Substitutions at a Nanobody Interface with the Plasmid Stabilization System Protein

Our target was the plasmid stabilization system protein, possibly just one domain of it, and the binder was a nanobody.

Target sequence: MARIRWTNEAEKWLRDIHDYIAQDNPIAAQRVISAIYEKAQILKDFPEIGYKHRTEPEGEIRILLYGHYRIAYLIRDKDLIDILGIFHGVMEIDRYLR

Starting nanobody, the first baseline: QVQLVESGGGLVQPGGSLRLSCVDSRSTSGIFAMNWYRQAPGKERELVAALIIGRITFYADSVKGRFTISRDNAKNTVYLQMRDLKPEDTAVYYCNLELRDSPDGDPWGQGTQVTVSS

This is the structural model for those sequences.
């Protein structure tokens, strides 16, 4: 079972998504963030379930879909996954990945 | 060094309640999520509840509506309030801190036994 590590940038994405939704619907904001967190836990057992985005020297970057959200993650090795960011479907992910 | 100590487990009848506590004696910084896991005999460890970024709660479907995670910031303590306990809730319960950018892994407590039987 792989370890999931949330980067500071990914946490910022979660907070921004929550705060944006919560302006109108605090209950929906809670539900969306909880669902994103739960979806990411699938990677512990199925690290390759997302589609391949590109390969870097430090590992493979994949995208896990959840509704309109794209969860970008890096498989560093079979036991470690970094969550890089949470993007909406119209965003150019490569401009935000570092 | 991070040291997590769970308490509050025990033997309880079906329908009963228990409150688990997890004390972080080192006041750890850089916490992304505070989690409760459980492991029943012969089963894999499963995530039961999480407090994410200090304000967002997650619950496994099997405990939703019966369990509540909360935090006392002044005491660096995370609680799991368990109500309407069922035999299938019998397990060792572990608390865990999910840290930001930690290279060496996340700290775990030693566990506290919860047994639900008539």
């Amino acid at each position: 079972m792989a370890r999931i590590r949330w980067t500071n940038e990914a946490e910022k994405w979660l907070r921004d998504i929550h705060d944006y939704i919560a302006q109108d619907n605090p209950i929906a904001a809670q539900r969306v963030i909880s669902a994103i967190y739960e979806k990411a836990q699938i990677l512990k057992d199925f690290p390759e379930i997302g589609y391949k985005h590109r390969t870097e020297p430090e590992g493979e970057i994949r995208i896990l879909l959840y509704g309109h959200y794209r969860i970008a993650y890096l498989i560093r090795d079979k036991d470690l996954i970094d969550i890089l960011g949470i993007f909406h479907g119209v965003m150019e992910i490569d401009r935000y990945l570092r | 060094q991070v040291q997590l100590v769970e308490s509050g487990g025990g033997l309880v009848q079906p329908g009963g309640s228990l409150r688990l506590s997890c004390v972080d004696s080192r006041s750890t910084s850089g916490i992304f999520a505070m989690n409760w896991y459980r492991q029943a005999p012969g089963k894999e460890r499963e995530l039961v509840a999480a407090l994410i970024i200090g304000r967002i709660t997650f619950y496994a479907d099997s405990v939703k509506g019966r369990f509540t995670i909360s935090r006392d910031n002044a005491k660096n303590t995370v609680y799991l309030q368990m109500r309407d306990l069922k035999p299938e809730d019998t397990a060792v319960y572990y608390c865990n801190l999910e840290l930001r950018d930690s290279p060496d892994g996340d700290p775990w407590g030693q566990g506290t036994q919860v047994t639900v039987s008539s």

Every structure and every binding outcome in this talk came from a structure prediction model, and none was measured. Residues are numbered sequentially along each chain.

1. In our computational screen, tyrosine in place of Asp101 was predicted to leave binding essentially unchanged. Residue 101 lies in CDR3, the binder's third variable loop, where the aspartate had hydrogen-bonded to the target's Asn8. The tyrosine found no steady partner. Nearby, the binder's Ser102 lost its backbone hydrogen bond to the target's Arg5 but gained a hydrogen bond to Arg3, while the binder's Asp106 lost its salt bridge with that same Arg3. On contacts alone we might have expected a cost, so they don't explain the level result. The baseline stayed as it was.

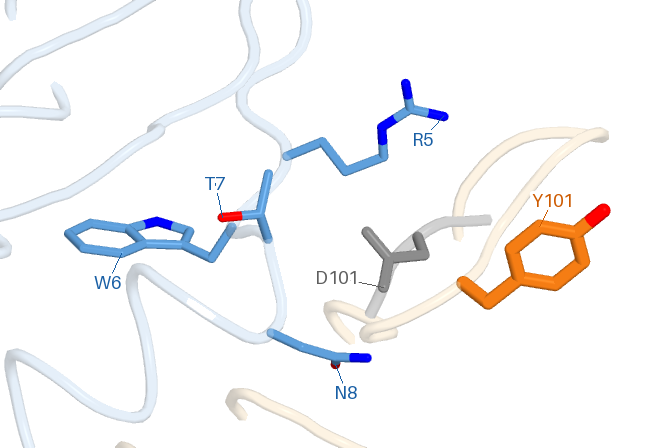
Close-up of tyrosine in place of the binder's Asp101, with the old side chain in gray, the new one in orange and the target's Arg5, Trp6, Thr7 and Asn8 in blue. Dashes in these pictures mark polar contacts in a single prediction; only those that persist from model to model count as bonds in the text.

2. The effect of alanine in place of Asp104 on binding was predicted to be detrimental. This CDR3 aspartate had no steady contact with the target to begin with, and the model could not place the variant with confidence. The substitution removed a negative charge and shortened the side chain, but nothing in the contacts tells us why that should matter. We kept the aspartate, and the baseline did not change.

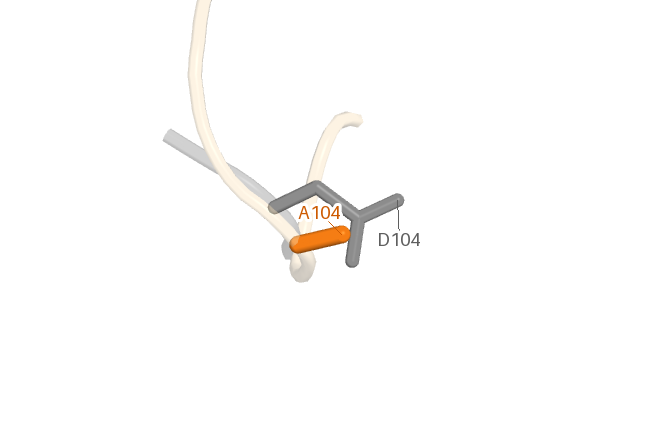
Close-up of alanine in place of the binder's Asp104, where no target residue is close enough to be drawn.

3. The variant with tryptophan in place of Ile56, methionine in place of Glu98 and methionine in place of Asp101 should, by prediction, bind the target less tightly than the baseline. Ile56, in CDR2, had packed against the target's His18, Gln30 and Ile33. Glu98 had hydrogen-bonded to the target's Trp6 and Tyr37, and Asp101 to its Asn8. The variant's own pose was too uncertain to show what replaced those contacts. Methionine is a poor stand-in for a hydrogen-bonding acid, which may be part of the story, but three changes came together and we can't divide the blame. None was carried forward.

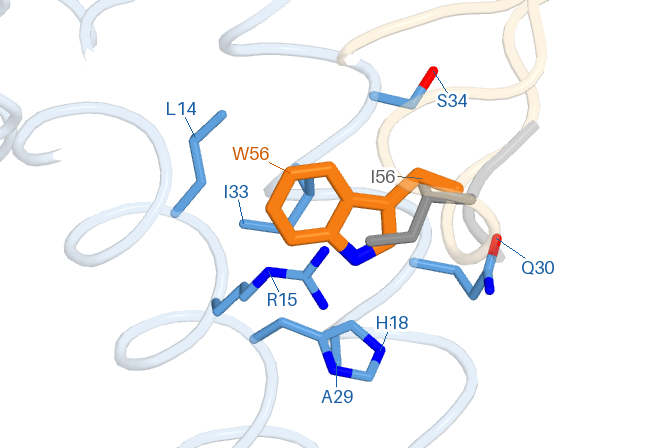
Close-up of tryptophan in place of the binder's Ile56, laid onto the earlier design's pose, with the target's Leu14, Arg15, His18, Ala29, Gln30, Ile33 and Ser34.

4. Once tyrosine in place of Phe32, tyrosine in place of Ile53 and asparagine in place of Gly105 are introduced, the binder becomes a much weaker binder, according to the model. In the baseline, Phe32 of CDR1 lay against the target's Trp6, Glu11, Leu14 and Tyr37. Ile53 of CDR2 packed on Glu11 and Arg15, and Gly105 only brushed Arg3. No reliable pose came back for the variant. The two tyrosines put polar hydroxyls where purely nonpolar side chains had been, which could be one source of the loss, though this trial can't separate the three substitutions. The baseline was retained.

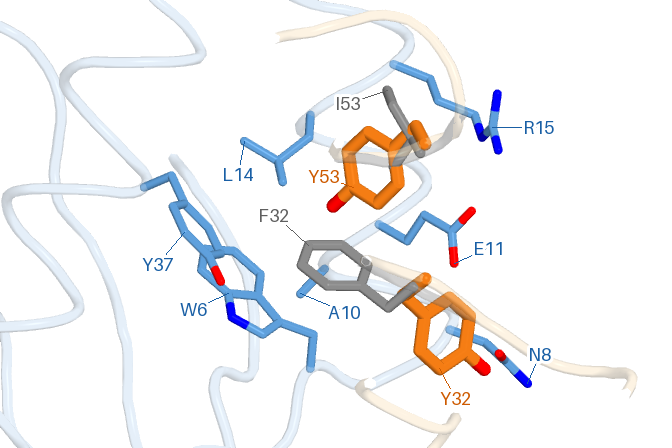
Close-up of tyrosine in place of the binder's Phe32 and Ile53, laid onto the earlier design's pose, with the target's Trp6, Asn8, Ala10, Glu11, Leu14, Arg15 and Tyr37.

5. For the variant with leucine in place of Arg100, the predicted binding affinity declines sharply. The arginine, in CDR3, had packed on the target's Glu11 and formed a salt bridge with it, despite sitting close to the like-charged Arg15. Here only one residue changed, so the loss belongs to this position. Leucine has no charge and no polar group to offer Glu11, and we infer that this is what hurt, even though the new pose was unclear. Arg100 stayed in the baseline.

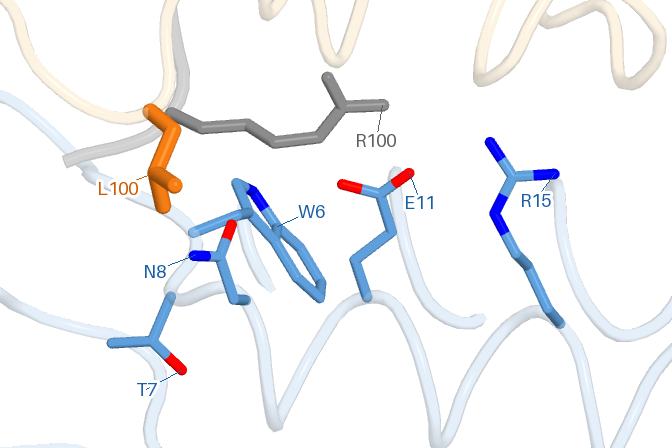
Close-up of leucine in place of the binder's Arg100, laid onto the earlier design's pose, with the target's Trp6, Thr7, Asn8, Glu11 and Arg15.

6. In our computational screen, aspartate in place of Asn35 was predicted to weaken binding. Asn35 sits in CDR1 and had hydrogen-bonded to the target's Tyr37. Aspartate is almost the same size, so the main difference is a new negative charge, and that charge probably suited the spot less well than a neutral amide. The model gave no trustworthy view of the aspartate's contacts. The asparagine remained.

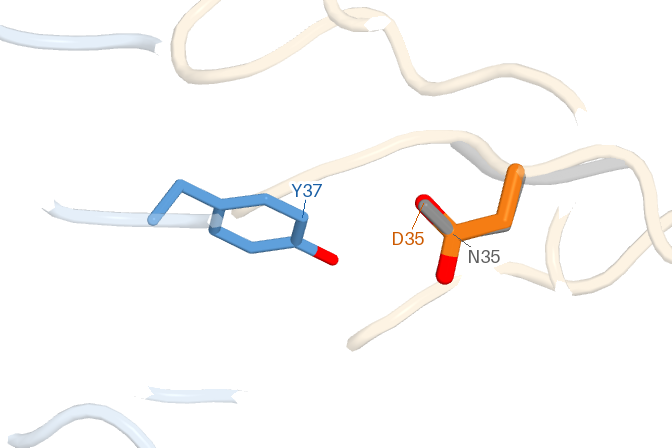
Close-up of aspartate in place of the binder's Asn35, laid onto the earlier design's pose, with the target's Tyr37.

7. The effect of lysine in place of Glu98 on binding was predicted to be strongly detrimental. In CDR3, the glutamate had reached two target residues, Trp6 and Tyr37, with hydrogen bonds. Lysine is also long and polar, but it carries the opposite charge. Our inference is that reversing the charge disrupted this arrangement, although the variant's interface could not be resolved. The baseline kept Glu98.

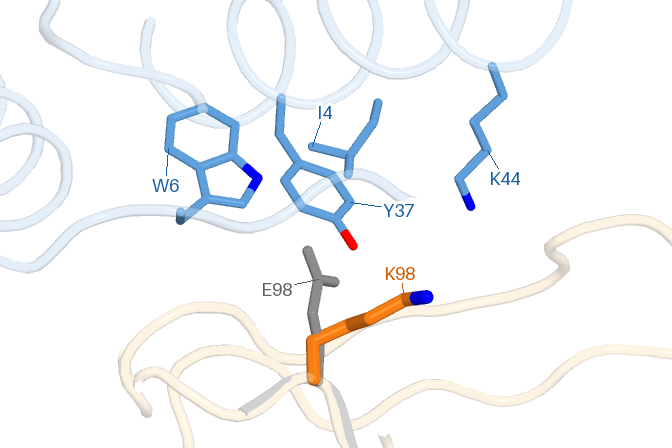
Close-up of lysine in place of the binder's Glu98, laid onto the earlier design's pose, with the target's Ile4, Trp6, Tyr37 and Lys44.

8. The variant with threonine in place of Asp106 should, by prediction, bind the target less tightly than the baseline. Asp106, near the end of CDR3, had formed a salt bridge with the target's Arg3. Uncharged threonine cannot do that, which is a plausible reason for the loss. We should be careful, though: the first variant also lost this salt bridge, with no predicted penalty overall. The threonine was not carried forward.

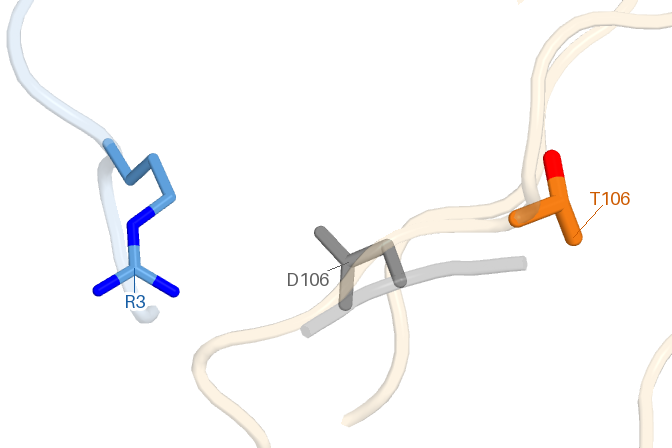
Close-up of threonine in place of the binder's Asp106, with the target's Arg3.

9. Once lysine in place of Ile56 is introduced, the binder becomes a much weaker binder in the model's estimate. The isoleucine had packed against three residues on the target's helices, His18, Gln30 and Ile33. Lysine brings a positive charge to a contact that had been made by a nonpolar side chain, and that mismatch likely explains the drop. The lysine's own position was not predicted confidently. Ile56 stayed.

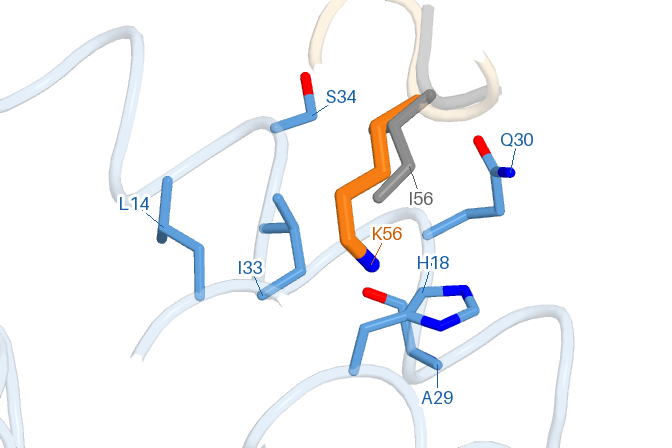
Close-up of lysine in place of the binder's Ile56, laid onto the earlier design's pose, with the target's Leu14, His18, Ala29, Gln30, Ile33 and Ser34.

10. For the variant with leucine in place of Phe32, the predicted binding affinity declines. This was a single substitution at the CDR1 position that had packed on the target's Trp6, Glu11, Leu14 and Tyr37. Leucine is still nonpolar, but it is smaller and has no aromatic ring. We infer that it filled this site less well, though without a dependable pose we couldn't check. The phenylalanine was retained.

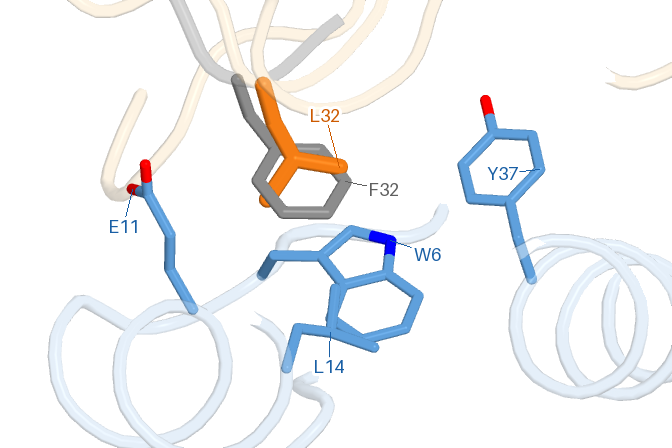
Close-up of leucine in place of the binder's Phe32, with the target's Trp6, Glu11, Leu14 and Tyr37.

11. In our computational screen, isoleucine in place of Pro103 was predicted to weaken binding. The proline, in CDR3, had made only slight contact with the target's Arg3 and Arg5. So little contact doesn't account for the loss, and the uncertain pose of the variant added no clue. The baseline kept its proline.

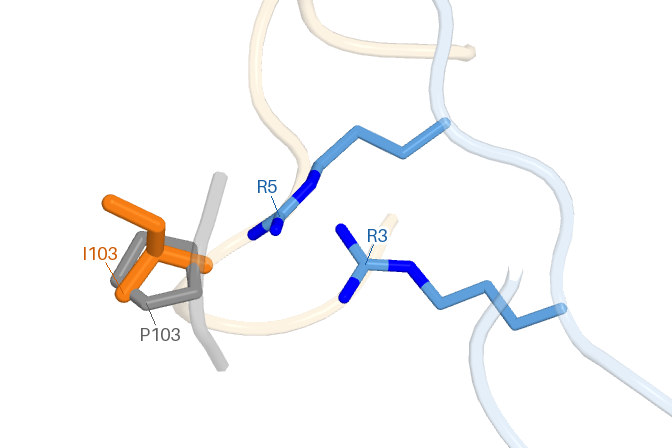
Close-up of isoleucine in place of the binder's Pro103, laid onto the earlier design's pose, with the target's Arg3 and Arg5.

12. The effect of tryptophan in place of Phe32, isoleucine in place of Thr57 and isoleucine in place of Phe58 on binding was predicted to be detrimental. Phe32 had its four target neighbors, as before. In CDR2, Thr57 had lightly touched the target's Gln30 and Ser34, and Phe58 had packed on its Glu38. Tryptophan is bulkier than phenylalanine and may have been too large for the site, but the other two changes could equally be responsible, and the pose was not clear enough to decide. All three were dropped.

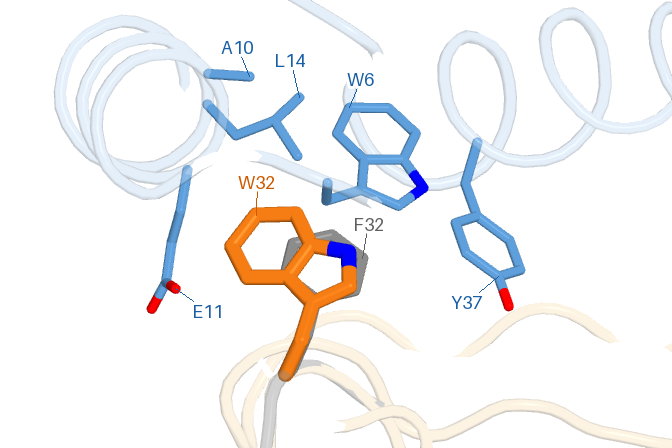
Close-up of tryptophan in place of the binder's Phe32, laid onto the earlier design's pose, with the target's Trp6, Ala10, Glu11, Leu14 and Tyr37.

13. The variant with asparagine in place of Asp101 should, by prediction, bind the target far more tightly than the baseline. The aspartate's hydrogen bond to the target's Asn8 was gone, and residue 101 now made a backbone-to-backbone hydrogen bond with the target's Trp6. The binder's Arg100 picked up a hydrogen bond to Asn8 and was no longer crowded against Arg15, while Ile56 also packed on Ser34. Asparagine keeps the aspartate's size without its charge. Losing the charge can't be the whole answer, since neutral tyrosine brought no gain here, so we suspect that small size mattered too. Asn101 was carried forward into a new baseline.

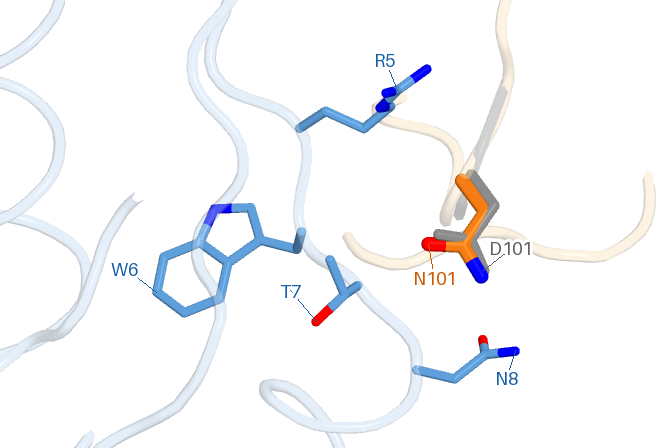
Close-up of asparagine in place of the binder's Asp101, with the target's Arg5, Trp6, Thr7 and Asn8.

14. Once tyrosine in place of Phe32, arginine in place of Ile52 and serine in place of Asp106 are introduced, the binder becomes, by prediction, a much weaker binder. Ile52, in CDR2, had packed on the target's Tyr37, next to Phe32's contacts, and Asp106 had paired with Arg3. Arginine put a charge where a nonpolar side chain had been, and serine could not maintain a salt bridge. Either might have contributed, but the trial doesn't isolate them, and the variant's contacts were not resolved. The baseline with Asn101 stood.

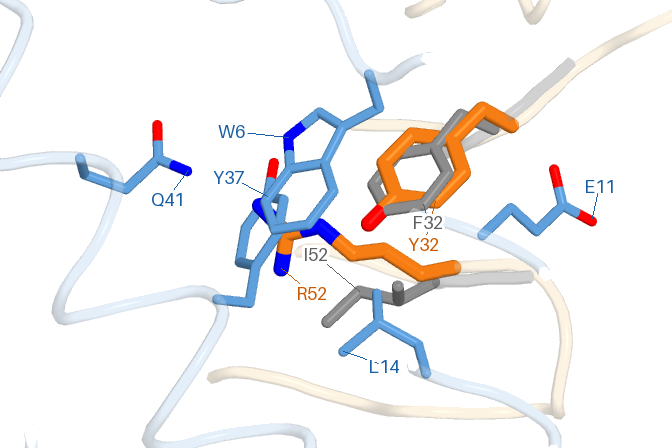
Close-up of tyrosine in place of the binder's Phe32 and arginine in place of its Ile52, laid onto the earlier design's pose, with the target's Trp6, Glu11, Leu14, Tyr37 and Gln41.

15. For the variant with tyrosine in place of Phe32, glutamate in place of Ile53 and leucine in place of Arg100, the predicted binding affinity declines sharply. Arg100 had been holding the target's Glu11 through a salt bridge and its Asn8 through a hydrogen bond. Leucine alone had already been costly at this position, so it probably contributed again. Its share can't be separated from the others, and no firm pose emerged. Nothing was carried forward.

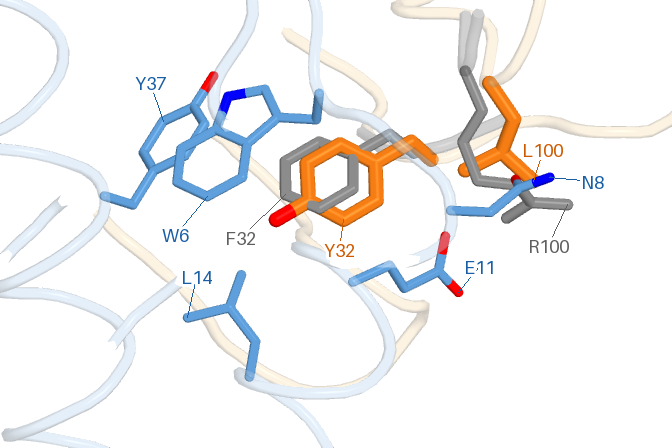
Close-up of tyrosine in place of the binder's Phe32 and leucine in place of its Arg100, laid onto the earlier design's pose, with the target's Trp6, Asn8, Glu11, Leu14 and Tyr37.

16. In our computational screen, leucine in place of Ile53, serine in place of Arg55 and threonine in place of Arg100 were together predicted to strengthen binding by a large margin. Leu53 kept the packing on the target's Glu11 and Arg15. Ser55 gave up a salt bridge with Asp19, but also removed a positive charge from beside Arg15. Thr100 still packed on Asn8 and Glu11, with a hydrogen bond to Glu11 replacing the salt bridge. Elsewhere, the binder's Ala33 now packed on Tyr37. Relief of the charge crowding near Arg15 may have helped, but we can't assign the gain to any one substitution. All three joined Asn101 in the baseline.

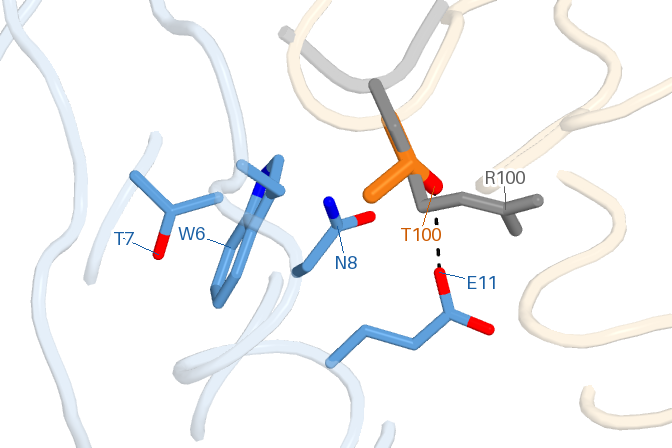
Close-up of threonine in place of the binder's Arg100, with the target's Trp6, Thr7, Asn8 and Glu11.

That last variant was the best design overall, predicted to bind far more tightly than the starting nanobody.

Final nanobody: QVQLVESGGGLVQPGGSLRLSCVDSRSTSGIFAMNWYRQAPGKERELVAALILGSITFYADSVKGRFTISRDNAKNTVYLQMRDLKPEDTAVYYCNLELTNSPDGDPWGQGTQVTVSS

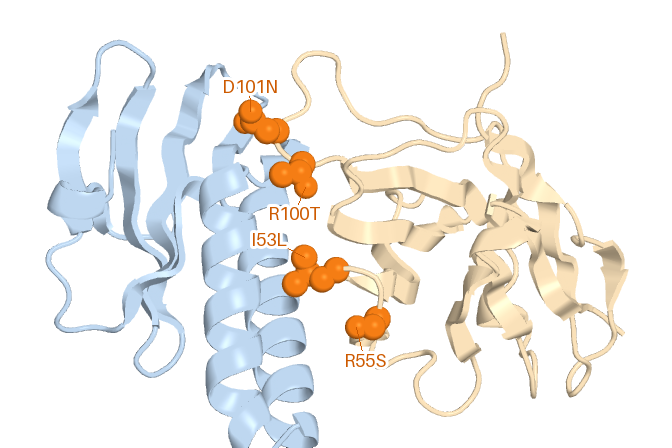
The whole final complex, with the target in pale blue, the binder in pale orange and the side chains that differ from the start shown as orange spheres.

So what does this target want from a binder? The predictions favor a nonpolar center. Phenylalanine at 32 should sit against the target's Trp6, Glu11, Leu14 and Tyr37; leucine was worse there, and tyrosine and tryptophan appeared only in losing combinations. Isoleucine at 56 suits the target's His18, Gln30 and Ile33, and a lysine there is to be avoided. At 53, isoleucine and leucine both kept the packing on Glu11 and Arg15.

Around that center, the predictions favor specific polar side chains: asparagine at 35 and glutamate at 98, both reaching Tyr37, with no added or reversed charge. Position 100 needs a polar partner for Glu11, which arginine or threonine can provide and leucine cannot. Position 101 did best with small, neutral asparagine. Aspartate at 106 is worth keeping, though the value of its salt bridge with Arg3 is less certain. Pro103 and Asp104 are also best left alone, for reasons the contacts don't show. Finally, serine at 55 is promising, but it was tried only alongside other changes.